Mutating an antibody Fv against MM_0822

The antibody covers a patch of strands and adjoining loops on UPF0235 protein MM_0822 from Methanosarcina mazei. Here leucine, isoleucine and phenylalanine side chains lie among serines and lysines.

Target: MRSMSFEEAIKSLDSGIIVDIEVTPGSRSLSVPSGYNEWRKRIEVKLTRNAQKGKANEQLIESLAELFGICSSDIFISSGATSSKKSLLIKGVSYQQAVLVFGKHLKG

Starting antibody: VH: QVQLQESGPGLVKPSQTLSLTCSFSGFSLSTSSDGVGWIRQPSGKGLEWLAHIYSRRPNDYNPSLKSRLTISKDTSKNQVSLKITSVTAADTAVYFCAHTEGNELPLAYWGQGTLVTVSS VL: DIQMTQSTSSLSASVGDRVTITCRASQSVYGFLNWYQQKPGKAVKLLIYYADNLQSGVPSRFSGSGSGTDYTLTISSLQQEDFATYFCQQVVGTPWTFGQGTKLEIK

Predicted structure:
Amino acid sequence: MRSMSFEEAIKSLDSGIIVDIEVTPGSRSLSVPSGYNEWRKRIEVKLTRNAQKGKANEQLIESLAELFGICSSDIFISSGATSSKKSLLIKGVSYQQAVLVFGKHLKG
Amino acid sequence: QVQLQESGPGLVKPSQTLSLTCSFSGFSLSTSSDGVGWIRQPSGKGLEWLAHIYSRRPNDYNPSLKSRLTISKDTSKNQVSLKITSVTAADTAVYFCAHTEGNELPLAYWGQGTLVTVSS
Amino acid sequence: DIQMTQSTSSLSASVGDRVTITCRASQSVYGFLNWYQQKPGKAVKLLIYYADNLQSGVPSRFSGSGSGTDYTLTISSLQQEDFATYFCQQVVGTPWTFGQGTKLEIK
């Protein structure tokens, strides 16, 4: 059967996953995930902290660690401090776990 | 500004323990997500990542060398140390320390390196 | 372990040339690939991080591209100071491994 479109943002690794994310920093409220961008194939997130000096990146990592029930030290971001398009390496989370968790929150 | 400087013994005899120190400034390993890695380069050869230490995460070690490596930090002195046990001529190299900023993976700033020769 | 291969160990070019240096991974690295410059007697310098992001302070003549297993570093108009050895590095999985280097020599 056809996979859900947000699944295209998730790639499986031997010991974790890669997730493609698009960040909106400086939002009024925190929302992780907040949606899916079908054109860019990225899971959307809204962060309350600003992008400068890695503050938004720290909030993103902490939010995802809480979402998956893992240590923040198992999450790595491929983008620079101010880039809105990020790829995250998340250790200790399977592809199947990620699909379930993101699917639950994106269905709302 | 981020700066790193390696120091080491220059010459070490086979079977001994090699001890290296990285002194740094411009960031902290007590209050940040930053890390310090060690990389080596044998003469005329490529780069080999050895180990990484972080403010709040478990250390990472190159699996092929893990049994011989110990990385540690002294956050009050802004220093990182690397020990390599049971050295051989294959451990002769220039040793670099380098900084990873926040929860980023690139080695953003490097020291100038220190040559260590393992010789009888 | 993920092997990083730079098939060209030495490359000669003239000032003003467009130079391309390639790097191939033994498996996909998903854009977690960095480029470094090493000059004799100098600290190694980060040029490009995560495939195509220019590090602060690096001249705009440097650029990176690629995806999956195949990545390139491009110098659009070679300058005298670009004489150096260039290394790629994957950071998707430990051990974080480097290519063996490509030495760029100016004719």
């Amino acid at each position: 059967m056809r996979s859900m479109s947000f699944e295209e943002a998730i790639k499986s690794l031997d010991s974790g996953i890669i997730v493609d994310i698009e960040v909106t920093p400086g939002s009024r409220s925190l929302s992780v995930p907040s949606g899916y961008n079908e054109w860019r194939k990225r899971i959307e997130v809204k962060l309350t902290r600003n992008a400068q000096k890695g503050k938004a990146n720290e909030q993103l990592i902490e939010s995802l660690a809480e979402l998956f029930g893992i240590c923040s030290s198992d999450i790595f971001i491929s983008s620079g401090a101010t880039s809105s398009k990020k790829s995250l390496l998340i250790k200790g989370v399977s592809y199947q776990q990620a699909v379930l968790v993101f699917g639950k929150h994106l269905k709302g | 500004q981020v700066q790193l400087q390696e120091s080491g013994p220059g010459l070490v005899k086979p079977s001994q323990t090699l001890s290296l120190t990285c002194s740094f400034s411009g960031f902290s390993l007590s209050t940040s997500s930053d890390g310090v890695g060690w990389i080596r380069q044998p003469s005329g050869k490529g780069l080999e990542w050895l180990a990484h230490i972080y403010s709040r995460r478990p250390n990472d070690y190159n699996p092929s060398l893990k049994s011989r490596l110990t990385i540690s930090k002294d956050t009050s002195k802004n220093q990182v140390s690397l020990k390599i046990t049971s050295v051989t001529a294959a451990d002769t190299a220039v040793y670099f320390c380098a900084h990873t900023e926040g929860n980023e993976l690139p080695l953003a700033y490097w020291g100038q390196g220190t040559l260590v020769t393992v010789s009888s | 372990d993920i092997q990083m291969t730079q098939s060209t160990s030495s490359l000669s070019a003239s000032v003003g040339d467009r130079v391309t240096i390639t790097c191939r991974a033994s498996q996909s690295v998903y854009g977690f690939l960095n480029w470094y410059q090493q000059k004799p007697g100098k600290a190694v310098k980060l040029l490009i991080y995560y495939a195509d992001n220019l590090q602060s302070g690096v001249p705009s003549r440097f650029s990176g591209s690629g995806s999956g297993t195949d990545y390139t570093l491009t110098i659009s108009s070679l300058q005298q100071e670009d004489f150096a050895t260039y290394f790629c590095q994957q950071v998707v999985g430990t051990p974080w491994t480097f290519g063996q280097g490509t030495k760029l020599e100016i004719k």

All structures and outcomes here are computed predictions, and none comes from a binding experiment. Residues are numbered sequentially along each chain, not by an antibody scheme.

At the start, light Y30 rests on target K11, L13 and I18, and light F32 on target I18, I77, S78, L88 and L89. Light Y50 meets target I77 and S78, heavy L105 lies against target F76, and heavy R57 hydrogen-bonds to the backbone of target S73. Each variant builds on the running best, initially this antibody.

1. Heavy L105W and light Y30W enlarge the CDR-H3 leucine on target F76 and the CDR-L1 tyrosine on target K11, L13 and I18. The variant shows poorer predicted binding and is dropped. No reliable pose emerges. Tryptophan may be too bulky, but this pairing cannot say at which site.

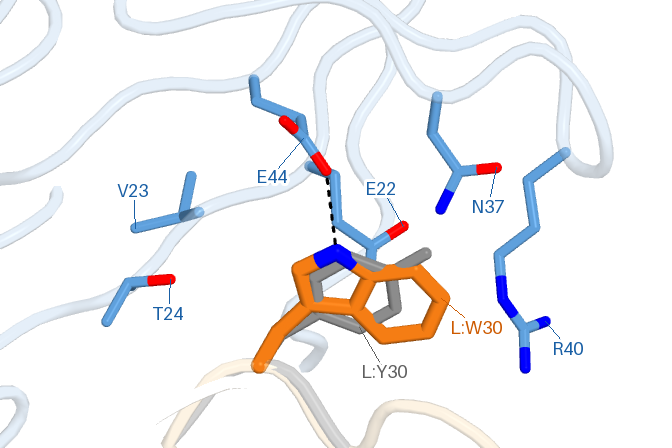
Light Y30W with target E22, V23, T24, N37, R40 and E44 in blue, the old side chain (gray) overlaid on the pose of the new (orange). Each close-up shows one of several predicted models, with close polar atoms joined by dashes; only those that persist from model to model count as bonds in the text.

2. Light Y30W now comes with light V92Y, which replaces a CDR-L3 valine that grazes target L13, I18 and L89, beside the patch under light Y30. In silico, affinity declines relative to the running best, and the variant is dropped. The pose is again uncertain. Suspicion falls on the shared light Y30W, though neither variant isolates it.

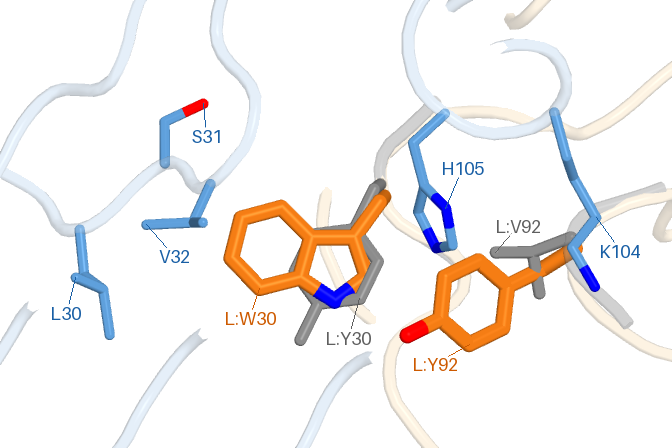
Light Y30W and V92Y with target L30, S31, V32, K104 and H105, the old binder overlaid on the new pose.

3. Light A51D in CDR-L2 and light P95V in CDR-L3 alter residues with no lasting target contact. Think of the pair as about neutral for predicted binding; it is not kept. Neither new residue engages the target. Salt bridges appear elsewhere, from heavy D60 to target K91 and heavy E101 to target K53, without evident benefit.

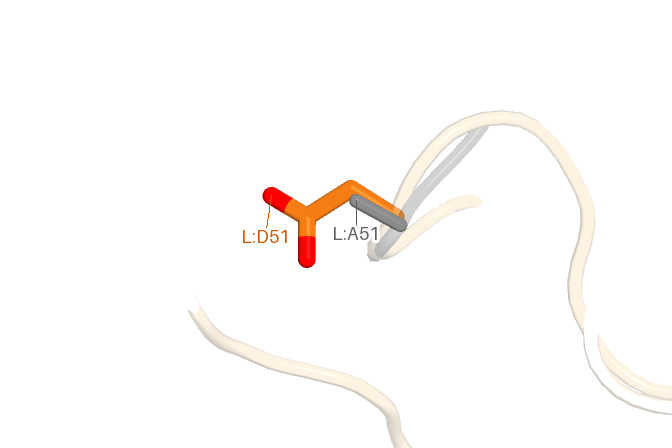
Light A51D, with no target residue near enough to draw.

4. Heavy S33G, heavy E104R and light G31N change CDR-H1, CDR-H3 and CDR-L1. Of the old residues, only heavy E104 reaches the target, brushing I77. Together they seem to enhance predicted affinity greatly, and this variant becomes the running best. Heavy R104 only grazes target F76, light N31 only grazes target S78, and heavy G33 makes no regular contact. Such faint contacts neither explain the gain nor single out a mutation.

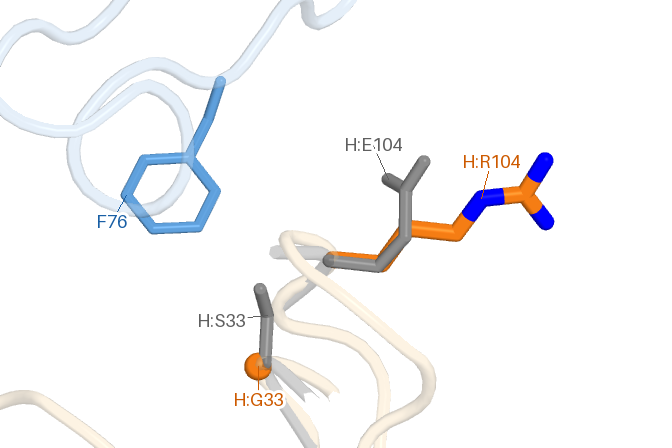
Heavy E104R and S33G with target F76, the old binder overlaid on the new pose.

5. Heavy L105I, light F32D and light N53T come together. Heavy L105 lies on target F76, light F32 spans target I18, F76, I77, S78, L88 and L89, and light N53 skims target S78 to G80. Once these mutations are made, the binder is expected to grip more loosely than the running best, so they are dropped. The pose shifts, and heavy I105 and light T53 lose touch with the target. Light D32 keeps target L89 and forms a salt bridge with target K91, probably a poor exchange for the ring's broad hydrophobic contact, though the other mutations may contribute.

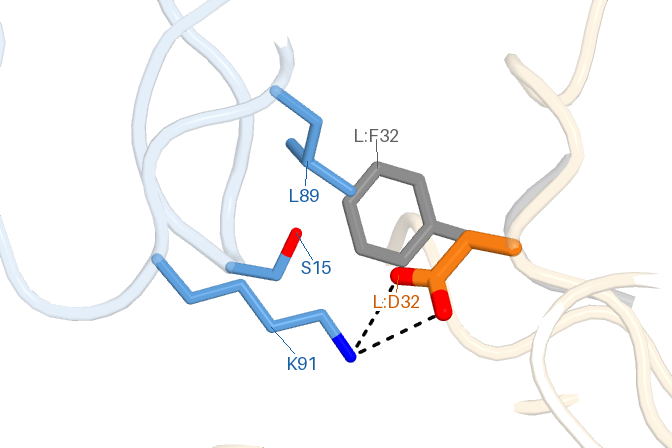
Light F32D with target S15, L89 and K91, the old binder overlaid on the new pose.

6. Heavy R104L and L105F replace an arginine that grazes target F76 and a leucine that presses against it. With this pair, predicted binding weakens sharply, and the running best stands. The complex cannot be placed reliably. Losing a polar side chain, crowding target F76, or both could be responsible.

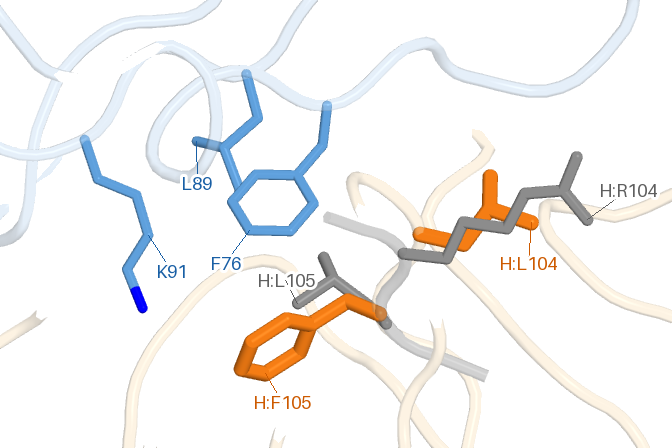
Heavy L105F and R104L with target F76, L89 and K91.

7. Heavy L105W alone replaces the leucine on target F76. The variant shows far poorer predicted binding and is dropped. There is no dependable pose to inspect, but both aromatic replacements tried here accompany losses, suggesting limited room.

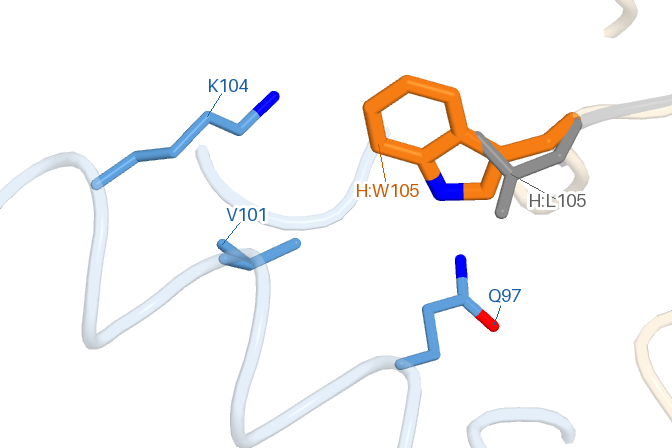
Heavy L105W with target Q97, V101 and K104, the old binder overlaid on the new pose.

8. Heavy G102S and light G93S replace glycines in CDR-H3 and CDR-L3, neither in regular contact with the target. In silico, affinity improves greatly over the running best, and both are kept. The serines also stay clear of the target, but heavy N103 now rests on target I61 and forms a backbone-to-backbone hydrogen bond with target I77. Serine is less flexible than glycine and may steady the loops, although the two mutations' shares are unknown.

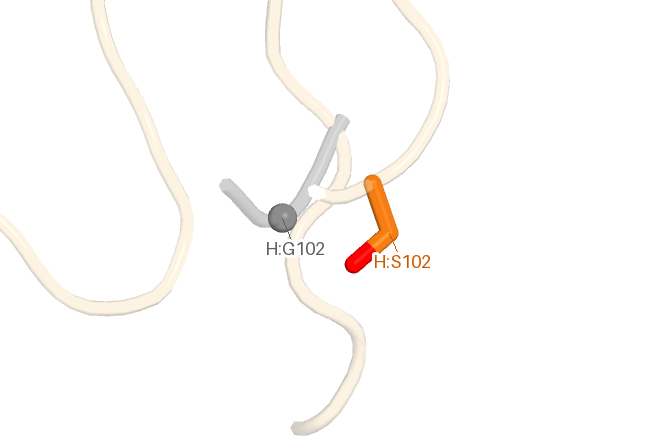
Heavy G102S, with no target residue near enough to draw.

9. Light F32L replaces the ring lying across target I18, S78, S87 and L89. It seems to diminish predicted affinity severely and is dropped. No trustworthy pose remains. Taken with the aspartate variant, this suggests that the strands need a broad, flat ring and that hydrophobicity alone is insufficient.

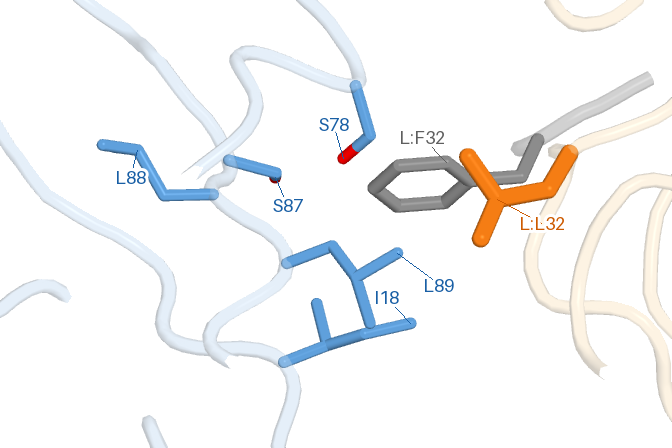
Light F32L with target I18, S78, S87, L88 and L89.

10. Light Y30Q replaces the tyrosine on target K11, L13 and I18. Once it is made, the binder is predicted to grip far more loosely than the running best, which stays. The pose is unresolved. Glutamine probably cannot cover these aliphatic side chains as tyrosine does, while the tryptophan variants hint that ring size matters too.

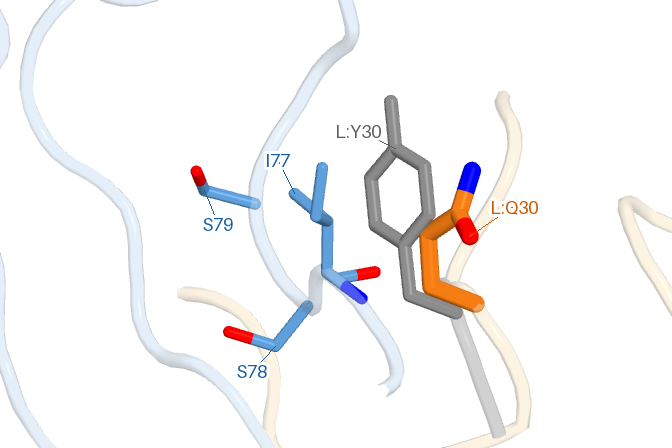
Light Y30Q with target I77, S78 and S79, the old binder overlaid on the new pose.

11. Heavy R104E restores the original glutamate in place of an arginine now hydrogen-bonded to the backbone of target S79. With this reversal, modelled binding holds roughly steady, and arginine stays. Glutamate only brushes target F76, I77 and S79, while light Y49 and N53 pick up target S79 and G80, perhaps compensating. The sign of the charge appears unimportant here, which cautions against crediting arginine for variant 4.

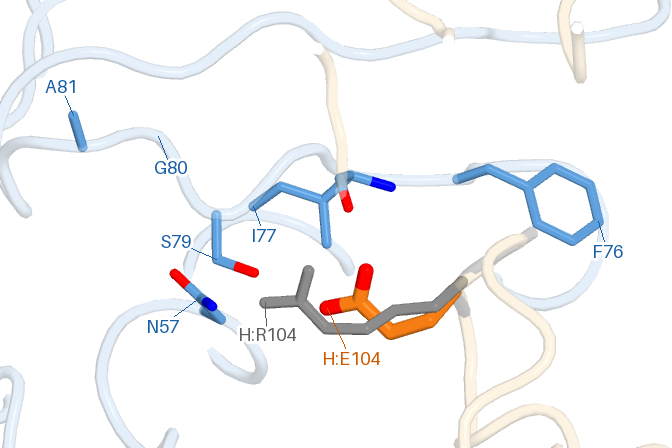
Heavy R104E with target N57, F76, I77, S79, G80 and A81.

12. Heavy N103L replaces an asparagine that rests on target I61, hydrogen-bonds to the backbone of target S72 and I75, and pairs its own backbone with that of target I77. With this mutation, predicted binding weakens drastically, so asparagine stays. The variant finds no convincing pose. Leucine is similar in size but lacks the amide, so lost side-chain hydrogen bonds are the likely cause.

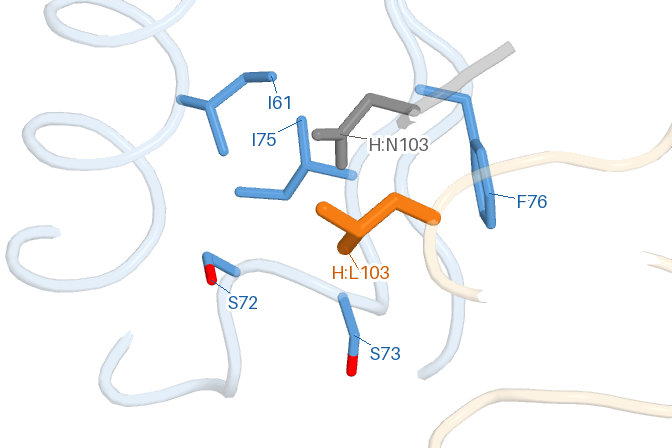
Heavy N103L with target I61, S72, S73, I75 and F76.

13. Heavy A108D puts a charge at a CDR-H3 position with no persistent target contact. The variant shows slightly better predicted binding and becomes the running best. The aspartate also stays off the target. Elsewhere, heavy R57 gains target F76 and light Y30 loses target L13. These shifts do not clearly explain the small gain, which is presumably indirect.

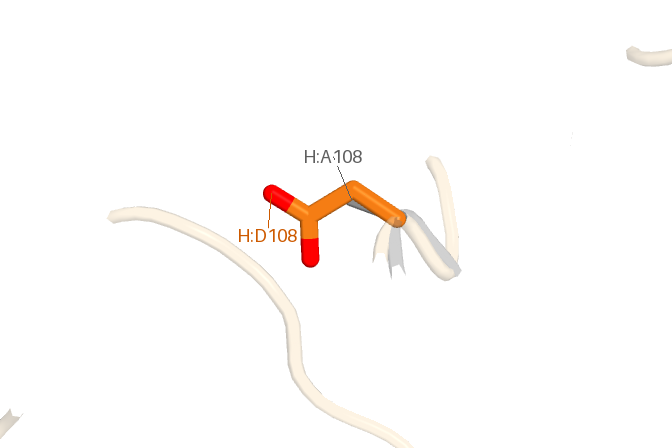
Heavy A108D, with no target residue near enough to draw.

14. Heavy R56D, N103R and R104E all alter hydrogen-bonding residues. Heavy R56 bonds through its backbone to target S73, heavy N103 holds target I61, S72, I75 and I77, and heavy R104 lies on target I77 while bonding to the backbone of target S79. In silico, affinity declines steeply relative to the running best, and all three are dropped. Heavy D56 bonds to target S73, and heavy E104 grazes target F76. Heavy R103 still reaches target I61 and S72 but loses the bonds to the target backbone. That loss is a plausible cause given variant 12, though it is not isolated here.

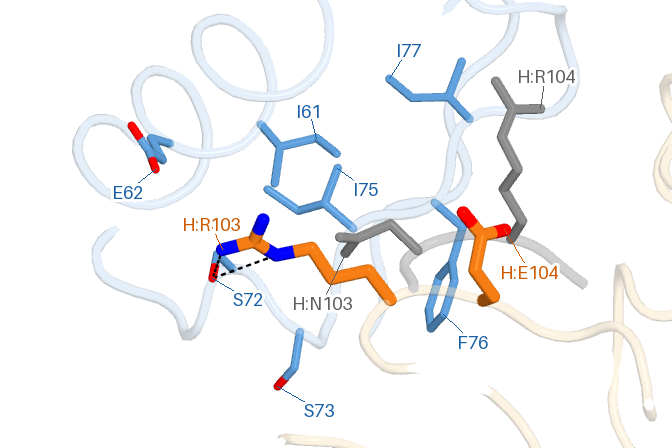
Heavy N103R and R104E with target I61, E62, S72, S73, I75, F76 and I77.

15. Heavy R104L alone replaces the arginine that touches target I77 and bonds to target S79. Think of it as a downgrade to predicted binding; it is not kept. Leucine only skims target F76 and I77, and heavy Y54 and R57 both come away from target F76. Since glutamate is tolerated, this position may prefer a polar side chain that can face water.

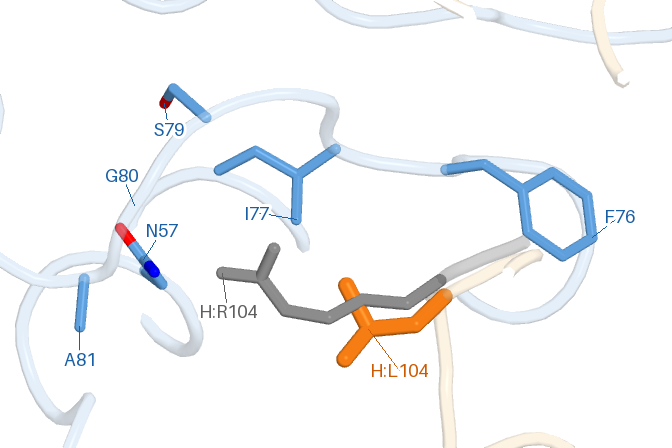
Heavy R104L with target N57, F76, I77, S79, G80 and A81.

The overall best is variant 13, carrying heavy S33G, G102S, E104R and A108D with light G31N and G93S. It is predicted to bind far better than the starting antibody, and its interface is modelled with confidence.

Final antibody: VH: QVQLQESGPGLVKPSQTLSLTCSFSGFSLSTSGDGVGWIRQPSGKGLEWLAHIYSRRPNDYNPSLKSRLTISKDTSKNQVSLKITSVTAADTAVYFCAHTESNRLPLDYWGQGTLVTVSS VL: DIQMTQSTSSLSASVGDRVTITCRASQSVYNFLNWYQQKPGKAVKLLIYYADNLQSGVPSRFSGSGSGTDYTLTISSLQQEDFATYFCQQVVSTPWTFGQGTKLEIK

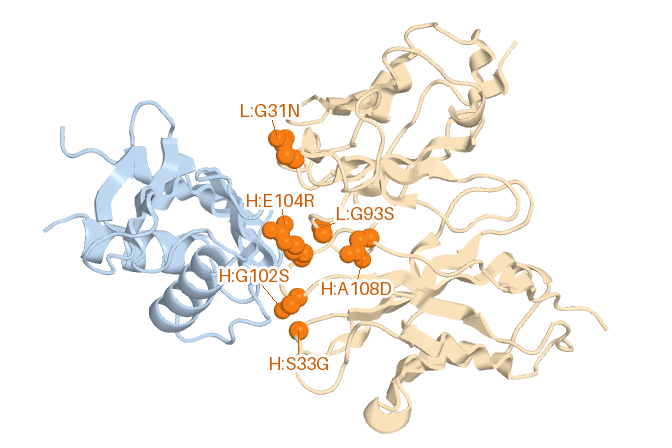
The whole final complex, with the target pale blue, the binder pale orange and side chains that differ from the start as orange spheres.

Against this target, the predictions favor aromatic cover of the hydrophobic strands: tyrosine at light 30 over target K11 and I18, and phenylalanine at light 32 over target I18, S78, S87 and L89. They also favor hydrogen bonds to the target backbone from S72 to I77, chiefly through asparagine at heavy 103, joined by light Y50. Target F76 is best met by leucine at heavy 105, with heavy Y54 and R57 alongside, the latter also forming a salt bridge with target D74. Heavy 104 accepts arginine or glutamate.

The predictions disfavor aromatic bulk at heavy 105, leucine at heavy 103 or 104, and replacing the rings at light 30 and 32. The computed gains come from keeping these central contacts while mutating loop positions that touch the target little or not at all, as with the paired serines at heavy 102 and light 93.